The starting design was an 87-residue minibinder that lay along the edge of a β-sheet in its target, a cupin type-2 domain-containing protein from Thermoprotei.

Starting design: QPIREVLSGKEPDSPKNDMAFMIAAAAKNQGIKPKDLSKAELQKFVRQIRSGENSEKLFGNVPKAFITRADRKQAEALAKKYGVDLN

Target: MVKYFRIREVSLEKRENYLRKIFLETTINNFPIAFLKVIIPKGVTAKKHYHEKHAEVFVFLNGLGVVIVESNGKKEKFIVKKGDFMLINPKEKHTVRAVSKDLELLVIKIPYIPKDKTIVCS

A model of the two together, with the target as the first chain:
Amino acid sequence: MVKYFRIREVSLEKRENYLRKIFLETTINNFPIAFLKVIIPKGVTAKKHYHEKHAEVFVFLNGLGVVIVESNGKKEKFIVKKGDFMLINPKEKHTVRAVSKDLELLVIKIPYIPKDKTIVCS
Amino acid sequence: QPIREVLSGKEPDSPKNDMAFMIAAAAKNQGIKPKDLSKAELQKFVRQIRSGENSEKLFGNVPKAFITRADRKQAEALAKKYGVDLN
């Protein structure tokens, strides 16, 4: 059955210091996938974290931000803006900060595994 | 190619460092070496970055710049010299 959403109209809930909503959680050929709308308020940083098993796709919809990714002893900083795409692999530590305006993004979790998030305290 | 900076493992994250990184990226997108930024150019980039408008034009759609730590530090040093707040 087809699923239809107007992402602009998705209502968000506060989680930690940013806003998000899982607006579609589905299984395609026994493969669980979740789709999220995320807004990181201007000046806010989503804390450094990683996921043991799932990858995340980020599609940036509005705003200007910085993403830091740490993997295999390498640390890289990326400017992210409307139209940009990132694939974050399992175990890649990442930090997302909204610089100017709220940073709005679509997030896809592949596969979706509830609570597969580890906060990095450093 | 994304506009990016490769960081040493111990370099701290901060809004000031991110602004300096973005100034360097915007400058290089326009063919300006970060060390050669005038006060007026630096102030213009800060305003454009803070507005969040037209980011595609500001940073480009096919970035050729790989932003170095030196590029960011040059932008940061000029902001300090010119008395421009990056926070």

All structures were modeled, so every effect on binding is a prediction rather than a measurement.

The binder's I3, E5 and L7 formed backbone hydrogen bonds with target I79, K77 and K75. From helix 1, D18 made salt bridges to target K77 and R97. Nearby F21 and M22, with F59 from helix 3, covered a hydrophobic patch comprising target L64, I79 and V99.

The first mutant changed F to E at position 21 and M to N at position 22, and its predicted affinity was far lower. No reliable pose emerged. Both residues had rested against target I79, and polar replacements probably suited that nonpolar surface badly.

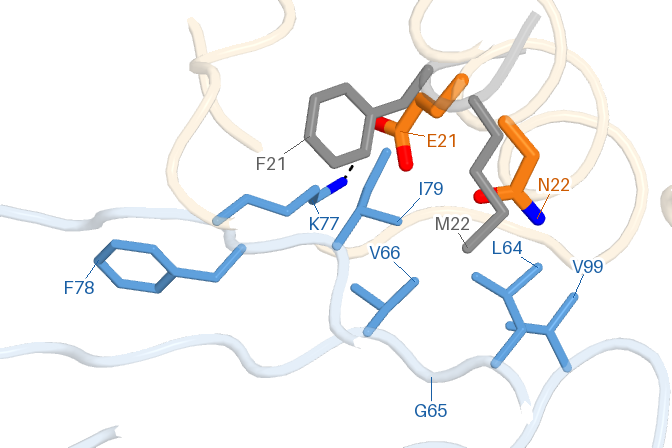
F to E at 21 and M to N at 22, with old side chains gray, new ones orange, and target residues, including L64, I79 and V99, blue. Here and below, any dashes link polar atoms that lie close in one sampled model; the text counts only contacts that most of the models share.

With D to W at position 18 and G to T at position 60, the next mutant scored below the starting design. Tryptophan still touched target R97 but could not replace aspartate's salt bridges to K77 and R97, a plausible cause of the loss. Loop position 60 made little contact in either form.

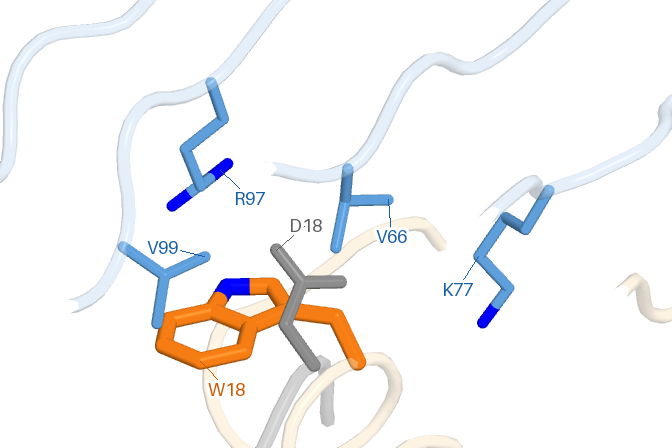
D to W at 18, near target V66, K77 and R97.

Substituting R to L at position 50 and E to S at position 56 left predicted affinity about the same. Before and after, these residues in helices 2 and 3 only grazed the target, at S100 and at K81 and K82 respectively. Neither substitution was kept.

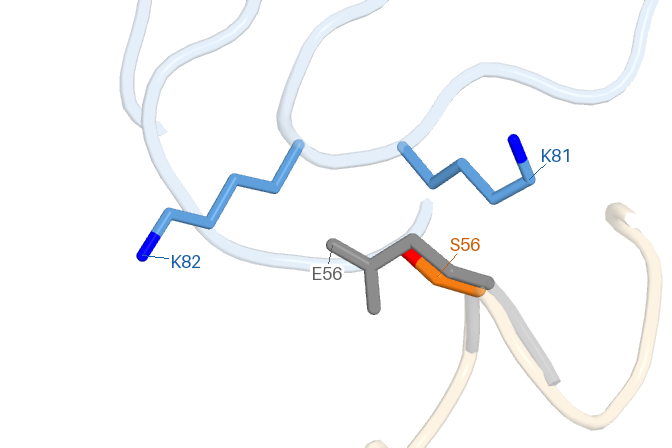
E to S at 56, beside target K81 and K82.

E to Y at position 56 with F to I at position 59 gave a poorer predicted binder. Isoleucine retained contact with target L64 and I79 but not K81, which binder S55 also lost. Y56 stayed peripheral. The smaller side chain at 59 may have lacked the ring's reach.

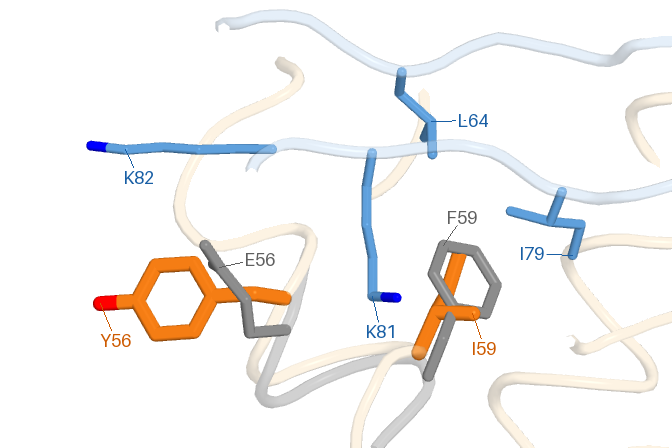
F to I at 59 and E to Y at 56, with target L64, I79 and K81.

A mutant carrying P to E at position 12 and D to T at position 13 outperformed the starting design in silico. In this loop, proline had made no lasting contact, whereas glutamate formed salt bridges with target K48 and K75. Residue 13 shifted from target I68 to R97, and binder L7 picked up I68. The new charge pairs probably helped, though neither substitution was tested alone. This became the working design.

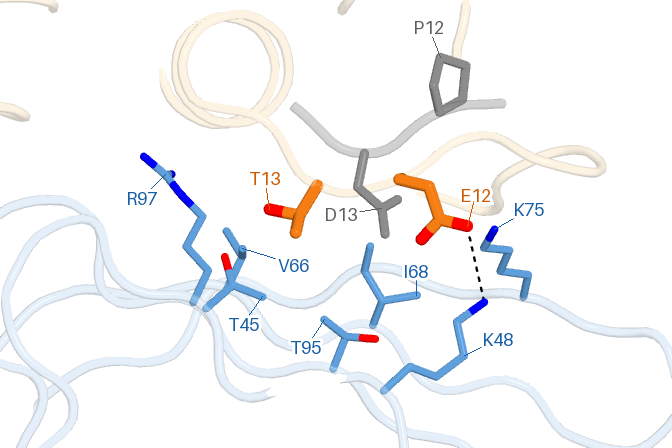
P to E at 12 and D to T at 13, among target K48, I68, K75 and R97.

Predicted affinity was far lower after D to Y at position 18 and A to M at position 25. The binder adopted a different pose, with Y18 against target L19, I39, P41 and D102, and residue 25, formerly brushing target I79, against K14. Losing the salt bridges of D18 may have released helix 1 from its site.

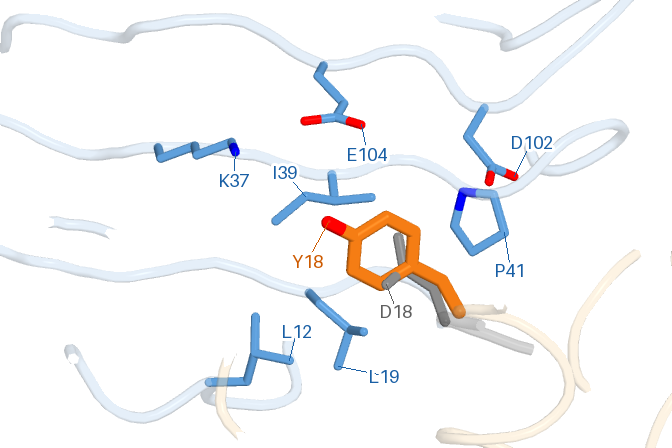
D to Y at 18 near target L19, I39, P41 and D102, with the old binder overlaid on the new pose.

The combination of L to V at position 7 and S to D at position 55 scored below the working design. Valine kept the backbone bond to target K75 but no longer reached I68 or K77, and binder E12 lost its bridge to K75. In helix 3, D55 added contact with target L64 and E56 paired with K81, apparently too little to compensate.

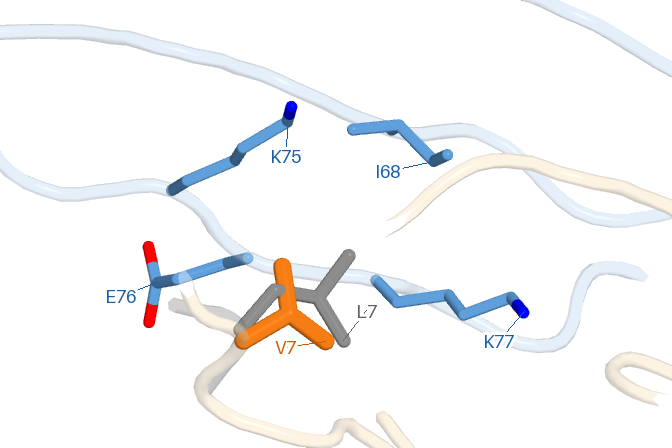
L to V at 7, alongside target I68, K75 and K77.

Changing N to E at position 17 and F to T at position 21 produced a much poorer predicted binder. The phenyl ring had spanned target V66, K77, F78 and I79. Threonine reached only K77 and I79, gaining a hydrogen bond to K77 while residue 17 lost one. Binder L7, E53 and F59 also lost contacts, suggesting that this part of helix 1 helped seat the wider interface.

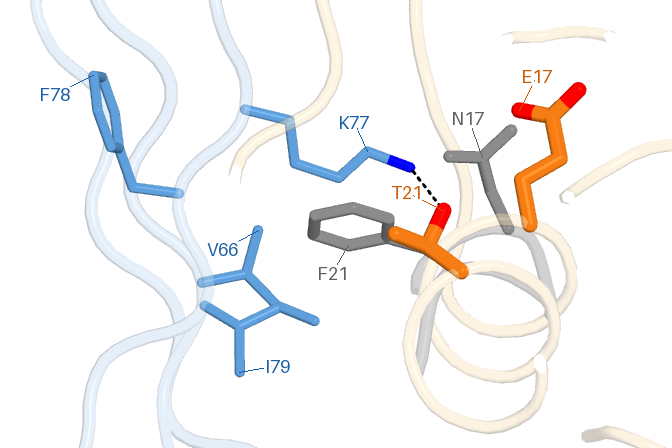
F to T at 21 and N to E at 17, facing target V66, K77, F78 and I79.

The mutant with D to P at position 18 and E to D at position 53 underperformed in silico. The pose changed, bringing P18 to target I39, P41 and D102, while loop residue 53 exchanged target K101 for K47 as its salt-bridge partner. Proline removed a charge and may also have distorted helix 1.

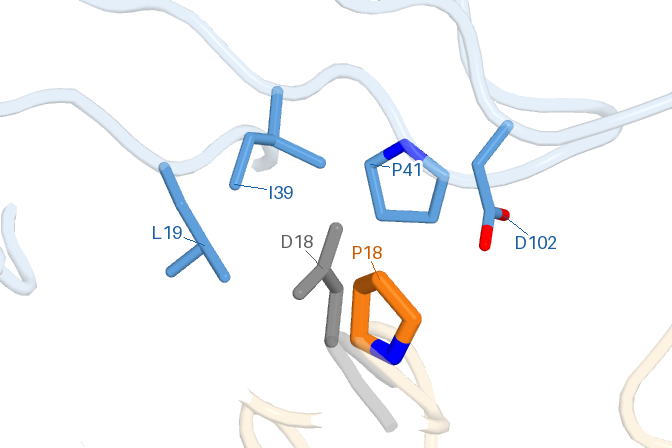
D to P at 18 near target I39, P41 and D102, with the old binder superimposed on the new pose.

When D to E at position 18 accompanied F to Q at position 59, predicted affinity was far lower. The binder could not be placed with confidence. Glutamine put a polar group where phenylalanine had covered target L64 and I79, and the longer glutamate might have fitted poorly between K77 and R97. These effects could not be separated.

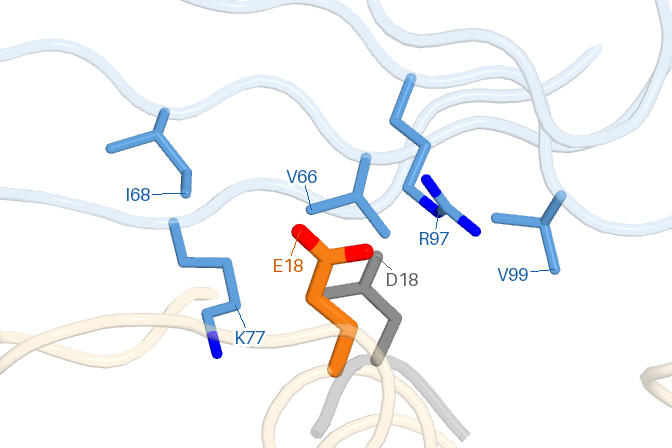
D to E at 18, with target V66, K77 and R97.

L to E at position 7 plus M to V at position 22 scored far below the working design. E7 kept its backbone bond but traded nonpolar packing for a salt bridge to target K77. Where methionine had covered target L64, G65, I79 and V99, valine met only I79, and binder I49 lost its hydrogen bond to target S100. Reduced hydrophobic coverage was the likely cost.

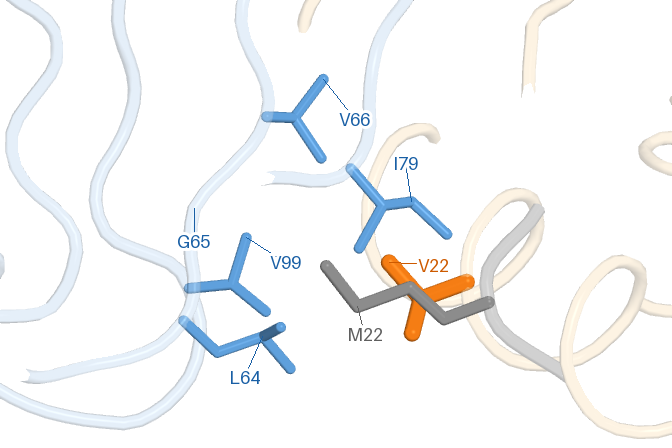
M to V at 22, opposite target L64, G65, I79 and V99.

There was little change in predicted affinity with E to K at position 5 and R to E at position 50. Residue 50 remained marginal, but the binder's strand lost its backbone bonds to target K77 and I79, along with the salt bridge from R4 to target E76. The contacts did not explain this tolerance, and the working design stayed unchanged.

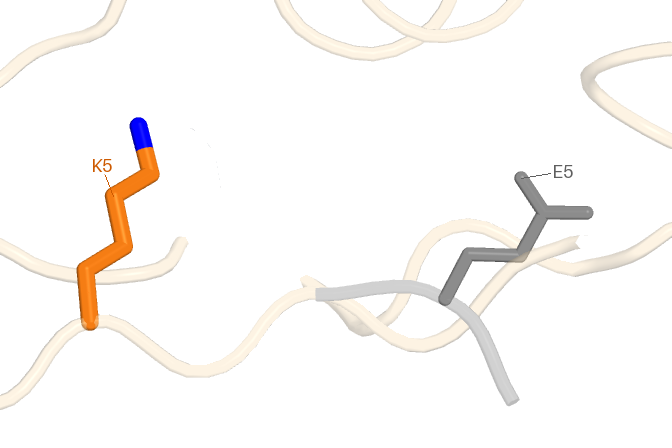
E to K at 5, with the old binder overlaid on the new pose and no target residue near enough to draw.

A mutant combining E to I at position 53 and F to E at position 59 was a far poorer predicted binder. It had no dependable pose. Isoleucine could not form a salt bridge with target K101, and glutamate would presumably have been costly to bury against L64 and I79.

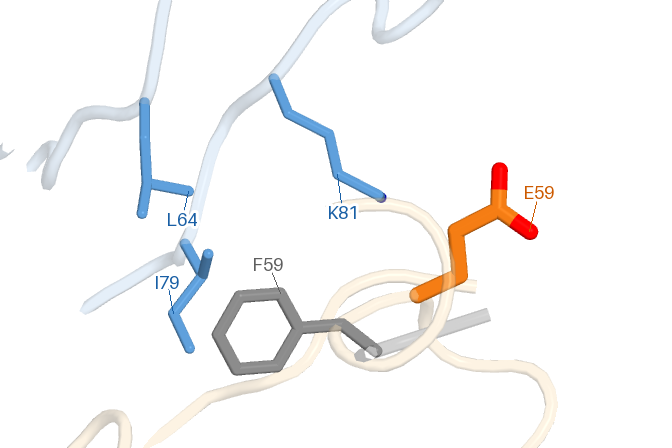
F to E at 59, by target L64, I79 and K81.

Introducing T to W at position 13 and S to D at position 14 lowered predicted affinity. Tryptophan extended beyond target R97 to T45, I68 and T95, while D14 found no stable partner. However, binder L7 lost target I68 and K77, and E12 lost its bridge to K75. The bulky ring may have gained surface at its neighbors' expense.

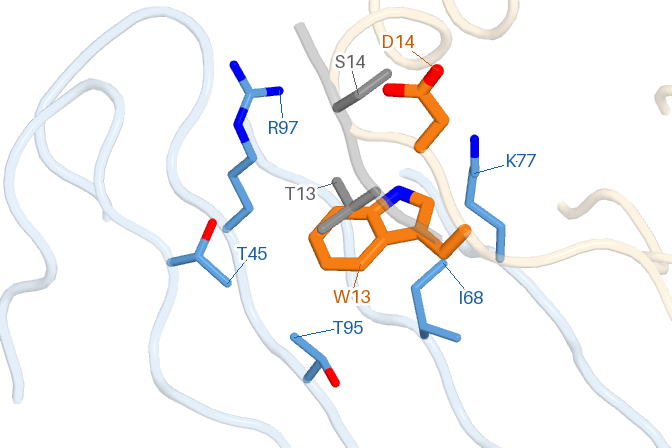
T to W at 13 and S to D at 14 near target T45, I68, T95 and R97, with the old binder laid over the new pose.

With P to A at position 2 and E to M at position 5, the mutant scored above the working design. Both positions kept their contacts, A2 against target F78 and M5 backbone-bonded to K77, while binder E12 gained a backbone hydrogen bond to K77. The strand and adjoining loops may have settled more favorably, although the unchanged local contacts left the cause unclear. Both substitutions were carried forward.

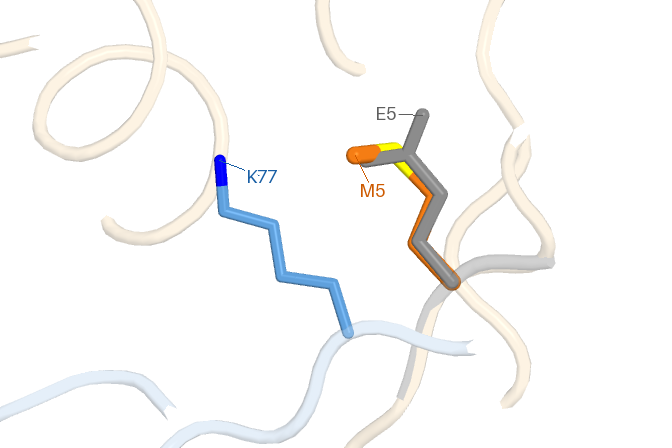
E to M at 5, next to target K77.

E to P at position 12 together with M to L at position 22 greatly underperformed the new working design in silico. Proline gave up the salt bridges to target K48 and K75 and the backbone bond to K77, and neighboring E11 and T13 also lost contacts. Leucine held target I79 and V99 but exchanged L64 and G65 for V66. Either change could have contributed.

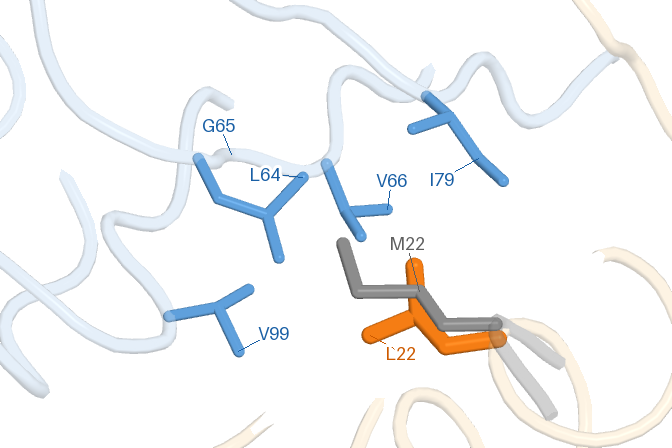
M to L at 22, with target L64, G65, V66, I79 and V99.

The best design overall, a far better predicted binder than the start, combined P to A at position 2, E to M at position 5, P to E at position 12 and D to T at position 13.

Final design: QAIRMVLSGKEETSPKNDMAFMIAAAAKNQGIKPKDLSKAELQKFVRQIRSGENSEKLFGNVPKAFITRADRKQAEALAKKYGVDLN

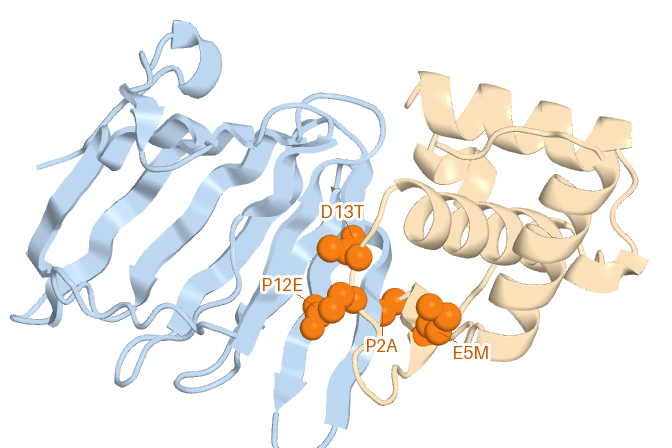
The final complex, with the target pale blue, the binder pale orange and side chains differing from the start as orange spheres.

The predictions favor large nonpolar side chains over the target's L64, I79 and V99 patch, supplied by binder F21, M22 and F59, with L7 reaching target I68. Around them they favor acids facing the target's basic residues: D18 at K77 and R97, E12 at K48 and K75, and possibly E53 at K101. Binder positions 5 and 50 appear more permissive. Because substitutions came in pairs, each preference is an inference. The changes to avoid are shrinking the hydrophobic anchors or making them polar, removing the charge at 18, and adding loop bulk that displaces existing contacts.